# Swaps in a minibinder against a Bacillales DinB-like protein

The target is a DinB-like domain-containing protein from Bacillales.

Target sequence: MSEQKRKILEHYEQSIAWASGLRVLTEEQWRTPIAEGKWTIAEIIGHLHPWDEFVVSQRLPYLFKNAPLPKGPNAEDINQQAAAISRKRTKEDTISEFVAGRRKLITAIEQLEDELWTQTFRIGQTELSLFSYFSSLAEHDEHHFGQIRQICHARS

Starting binder: MRKMTKEEKELKEIYEKLKKKGFDLELIIDSKESDIPWLKITEDGPGLMISLKAIKEYAPDLLK

Every structure here is modelled, and every outcome is a prediction drawn from it, not a measurement.

## Trial 1: E33L, P46V, M49Y

With E33L, P46V and M49Y, predicted affinity decreases sharply, and the starting binder remains the incumbent. Its Glu33 hydrogen-bonds to target His140 and His144, its Pro46 nestles against target Trp51 and Phe54, and its Met49 has no steady partner. The variant cannot be placed reliably, so no contact can be singled out.

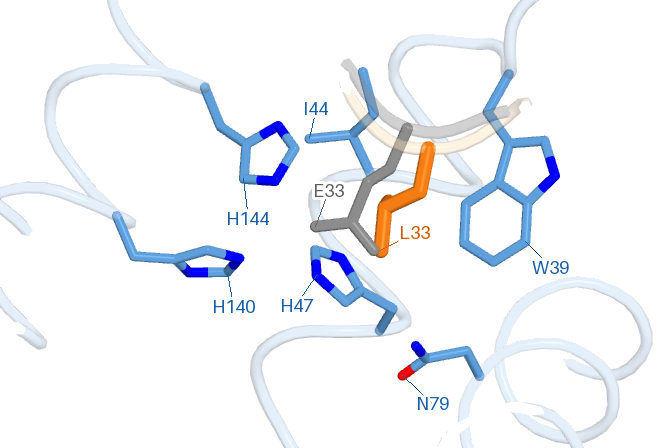
E33L, with the old side chain gray, the new one orange, and target residues including Trp39, His140 and His144 blue. Only one of the repeated predictions is pictured each time, with dashes for its possible hydrogen bonds; a bond that most other predictions lack is treated as absent in the text.

## Trial 2: G22H, F23L, L48I

G22H, F23L and L48I bring a large decrease in predicted affinity. Packing against target Gln125 passes from binder position 23 to His22, while binder Ile48 keeps target Tyr133 but trades Leu137 for Leu128. Branching nearer the backbone may suit this hydrophobic patch poorly, though the swap is not isolated.

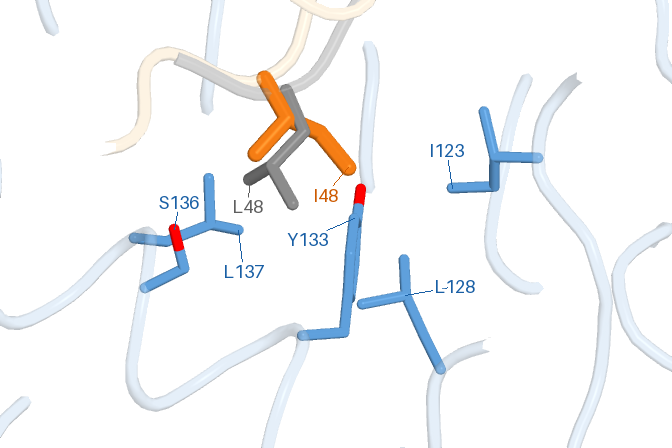
L48I among target Leu128, Tyr133 and Leu137.

## Trial 3: I41V, L48Y, Y58Q

Combining I41V, L48Y and Y58Q decreases predicted affinity steeply. Binder Val41 loses target Ile123, binder Tyr48 reaches target Leu128 and Ser136 instead of Leu137, and binder Gln58 gives up the old ring's contacts with target Phe131, Ser132 and Ser135. Poorer nonpolar packing is a plausible cause.

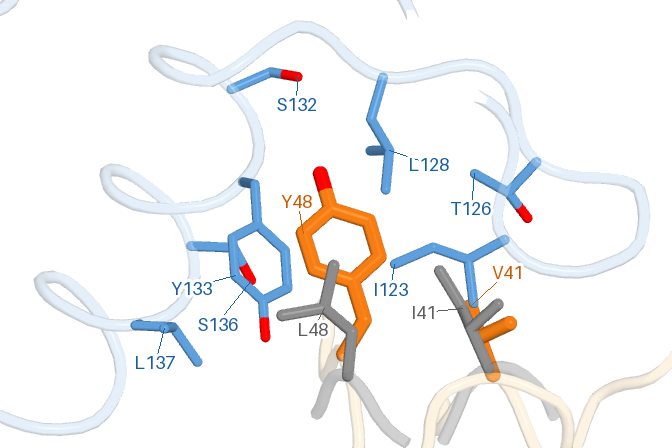
L48Y and I41V with target Ile123, Thr126, Tyr133 and Leu137.

## Trial 4: E33S

E33S leaves predicted affinity essentially unchanged and is not kept. Serine loses the hydrogen bonds to target His140 and His144 but retains packing on Trp39 and a backbone bond to Gln147. The histidine bonds seem dispensable, or are offset by a new one from the binder's Ser34 backbone to target Lys38.

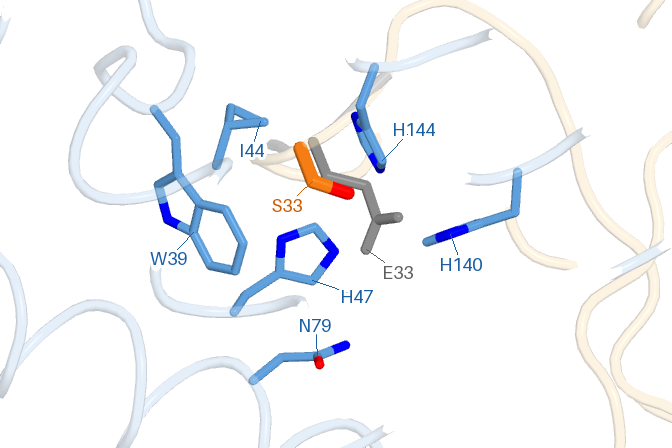
E33S beside target Trp39, His140 and His144.

## Trial 5: L62F

Predicted affinity decreases greatly with L62F. Either side chain rests on target Thr126, but binder Ile50 and Ala54 now lose target Ser136, and binder Pro46 loses target Gly72. The bulkier ring may shift how the binder sits.

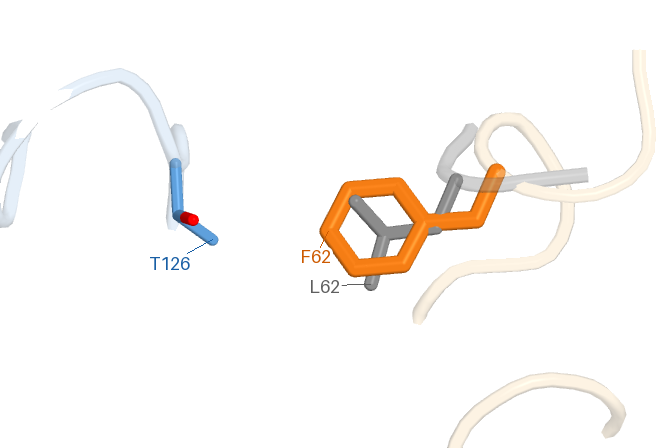
L62F next to target Thr126.

## Trial 6: S31D, I50T, Y58L

S31D, I50T and Y58L together decrease predicted affinity sharply. Binder Asp31 preserves the backbone bond to target Lys38, but binder Thr50 only grazes target Ser136. Leucine at binder position 58 finds no steady partner, suggesting that it covers the target helix less well than tyrosine's broad ring.

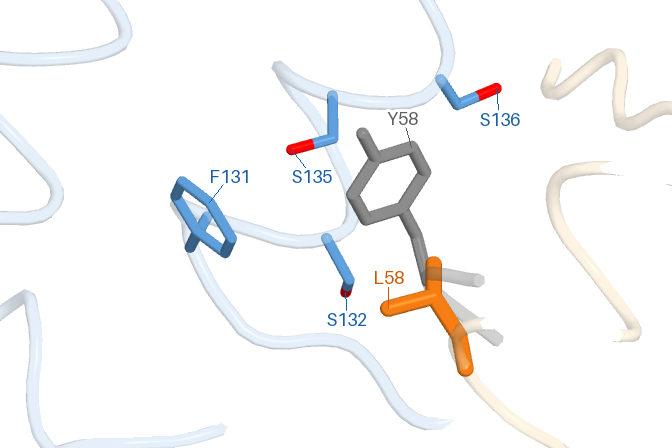
Y58L with target Phe131, Ser132 and Ser135.

## Trial 7: K32M, M49F, A54S

A large decrease in predicted affinity follows K32M, M49F and A54S. Binder Met32 keeps the backbone pairing with target Trp39, binder Phe49 hardly engages, and binder Ser54 replaces packing on target Ser136 and Glu139 with a hydrogen bond to the latter. These modest changes do not clearly explain the loss.

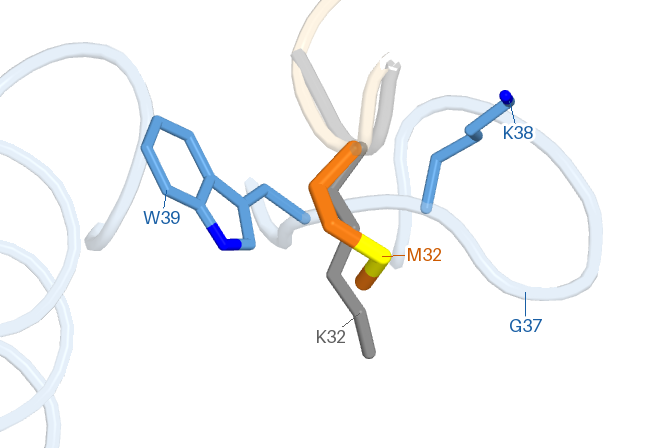
K32M alongside target Gly37, Lys38 and Trp39.

## Trial 8: K32P, I41P, P46A

After K32P, I41P and P46A, predicted affinity decreases steeply. Binder Pro32 still pairs with target Trp39, but binder Pro41 only brushes target Ile123 and Thr126, and binder Ala46 loses target Pro73. Proline lacks an amide hydrogen, so it may also disturb the binder's strand at position 41.

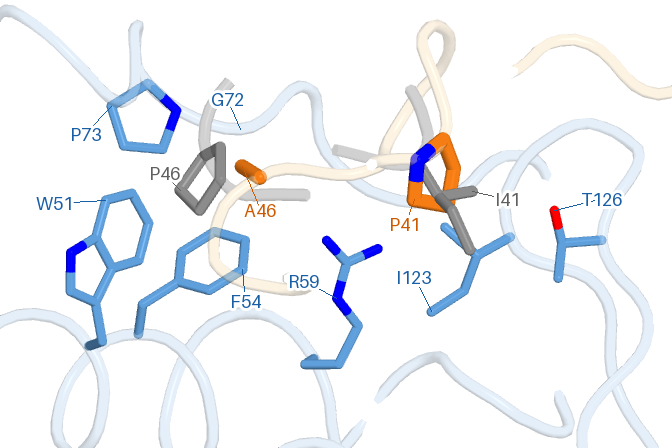
P46A and I41P with target Trp51, Phe54, Pro73, Ile123 and Thr126.

## Trial 9: F23L, K40Y, P46V

F23L, K40Y and P46V decrease predicted affinity, though less severely. Binder Val46 leaves target Trp51 and Phe54 for Leu69 and Ile123, and binder Leu23 nearly loses target Gln125. Binder Tyr40 may partly compensate by lying against target Trp51 and Ala75 and bonding to the Pro73 backbone.

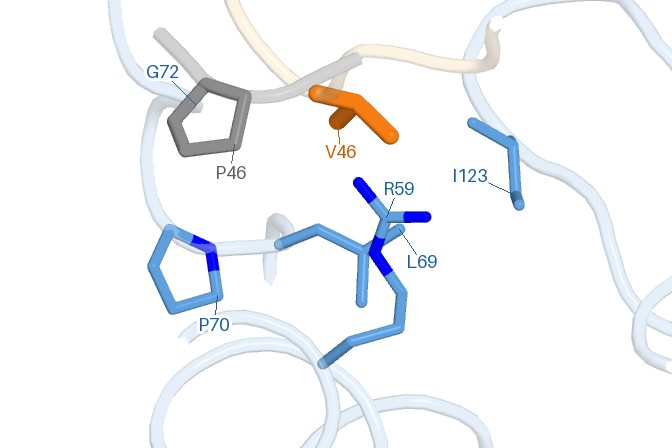
P46V near target Arg59, Leu69 and Ile123, with the old binder laid onto the new pose.

## Trial 10: D35Y, L48N, I50L

With D35Y, L48N and I50L, predicted affinity decreases greatly. Binder Tyr35 gains packing around target Lys38, but binder Leu50 scarcely meets target Ser136. Binder Asn48 hydrogen-bonds to target Ser136 and the Tyr133 backbone while losing Leu137; such bonds may not repay the cost of burying an amide.

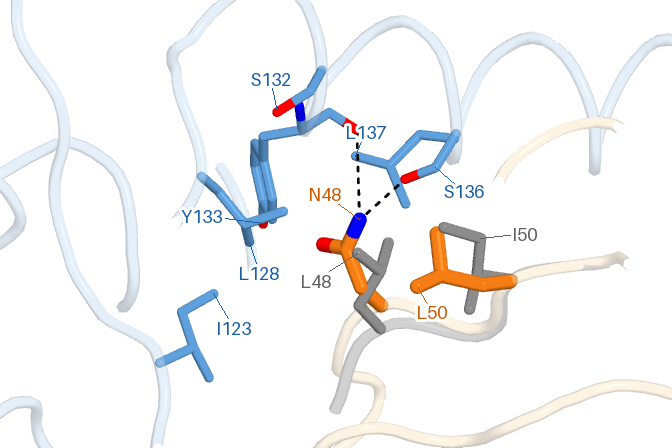
L48N and I50L facing target Tyr133, Ser136 and Leu137.

## Trial 11: I41V

I41V alone decreases predicted affinity sharply. One carbon shorter, valine only skims target Ile123 and Thr126, and binder Pro46, Leu48 and Ile50 also lose packing. Isoleucine's reach apparently helps seat this whole region, and its loss could be enough to account for trial 3.

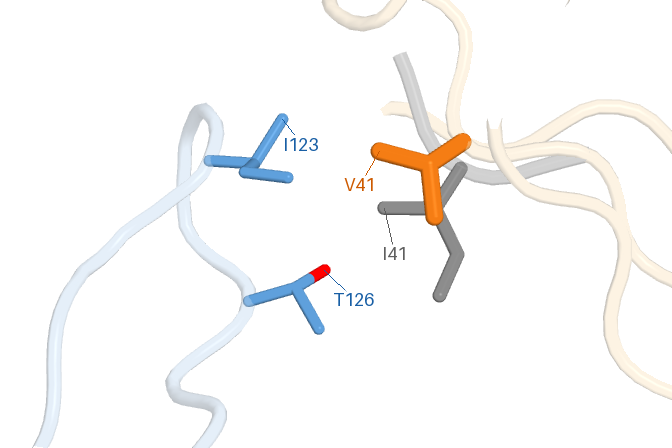
I41V opposite target Ile123 and Thr126.

## Trial 12: W38N

W38N produces a large decrease in predicted affinity. Binder Trp38 lies against target His140 and His143, a broad surface that a small amide probably cannot cover. The variant has no dependable bound arrangement, so its contacts are unknown.

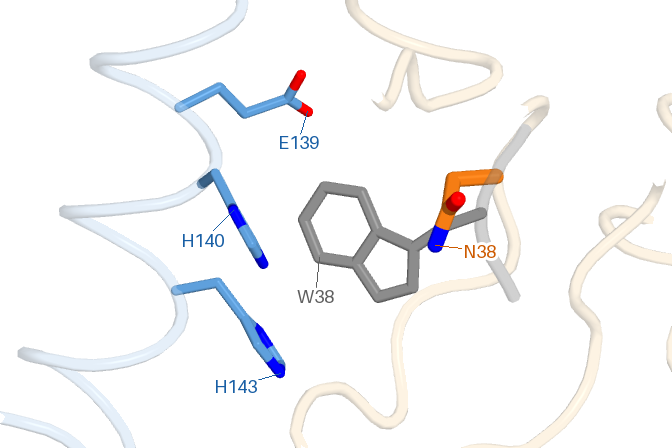
W38N with target Glu139, His140 and His143.

## Trial 13: L48Q, I50V, Y58L

Predicted affinity decreases steeply under L48Q, I50V and Y58L. Binder Gln48 bonds to target Ser136 but, like every replacement at this position, misses target Leu137. Binder Val50 hardly reaches target Ser136, and binder Leu58 keeps only target Ser135, so thinner packing along the helix is a likely cause.

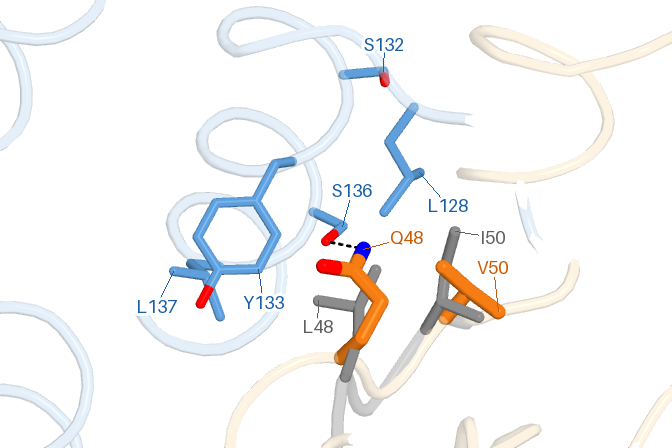
L48Q and I50V near target Leu128, Tyr133, Ser136 and Leu137.

## Trial 14: S34D

S34D decreases predicted affinity greatly, so the incumbent is still the starting binder. Aspartate keeps the hydrogen bond to target His143 and adds others to Gln147 and Lys38, while binder Glu33 loses its bond to target Gln147. The contacts alone do not explain this; crowding another carboxylate between binder Glu33 and Asp35 may be costly.

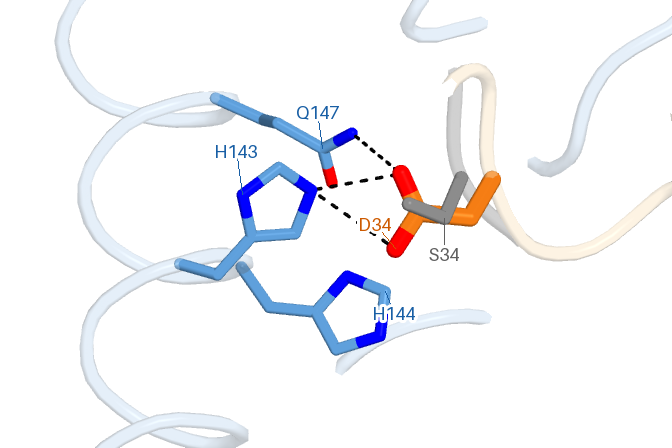
S34D beside target His143, His144 and Gln147.

## Trial 15: A59L

With A59L, predicted affinity increases, and this design becomes the incumbent. Alanine scarcely reaches target Leu128, whereas leucine packs against it, probably burying more nonpolar surface. Binder Asp44 also gains a salt bridge to target Arg59, but that appears in losing variants too. The gain comes despite lost packing at binder Ile50 and Leu62.

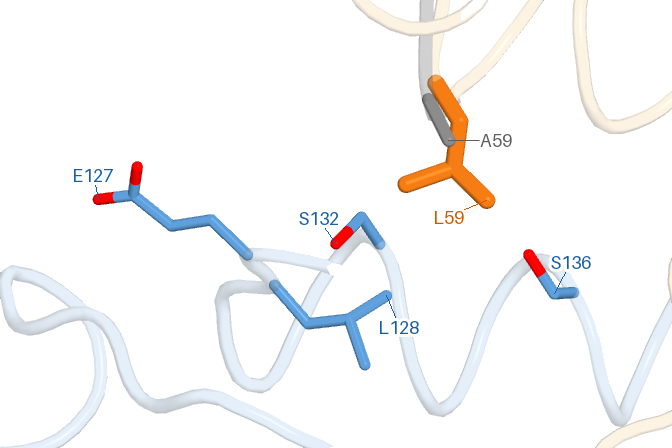
A59L with target Glu127, Leu128 and Ser132.

## Trial 16: E33S, K40R, D44N

Adding E33S, K40R and D44N to the A59L incumbent increases predicted affinity, and all three are kept. Binder Asn44 gives up target Arg59 and Ile123, instead packing on Lys71 and hydrogen-bonding to the Leu69 and Gly72 backbones. Binder Arg40 settles on target Ala75, and binder Glu43 picks up target Leu69 and Ile123. Binder Ser33 again sheds the histidine bonds. Since that swap is neutral alone, a closer fit to the target loop may explain the gain, though no single swap can be credited.

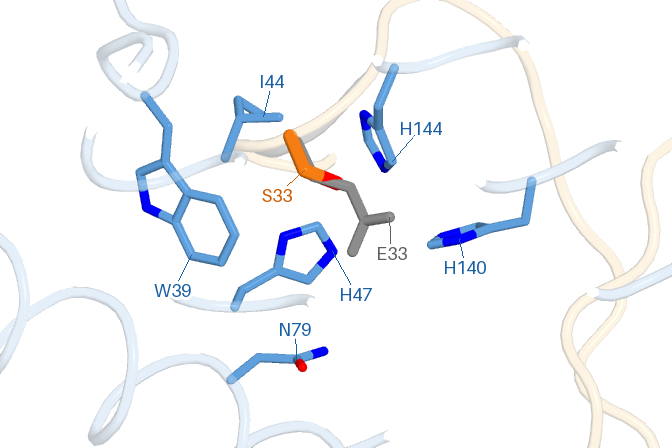
E33S with target Trp39, His140 and His144.

## The resulting design

The best design overall carries E33S, K40R, D44N and A59L, and its interface is modelled with confidence.

Final binder: MRKMTKEEKELKEIYEKLKKKGFDLELIIDSKSSDIPWLRITENGPGLMISLKAIKEYLPDLLK

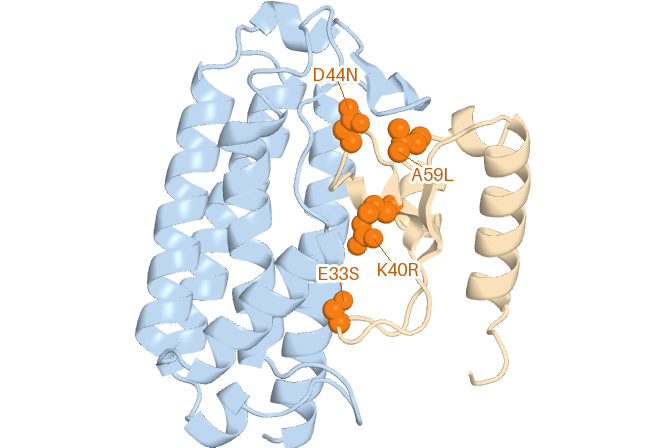
The final complex, with the target pale blue, the binder pale orange, and side chains that differ from the start as orange spheres.

## What this target wants

The predictions favor closely fitted nonpolar side chains. Single swaps support binder Ile41 against target Ile123 and Thr126, binder Trp38 across target His140 and His143, and binder Leu59 on target Leu128. Combined swaps suggest, less firmly, keeping binder Pro46 on target Trp51 and Phe54, binder Leu48 on target Tyr133 and Leu137, and binder Tyr58 along target Ser132 and Ser135.

Around that core, they favor hydrogen bonds to the backbone of target loops, as from binder Lys32 and Asn44, and accept binder Ser33 and Arg40. They disfavor shortening binder position 41, losing the ring at 38, putting phenylalanine at 62 or placing aspartate at 34. Extra hydrogen bonds alone do not reliably increase predicted affinity.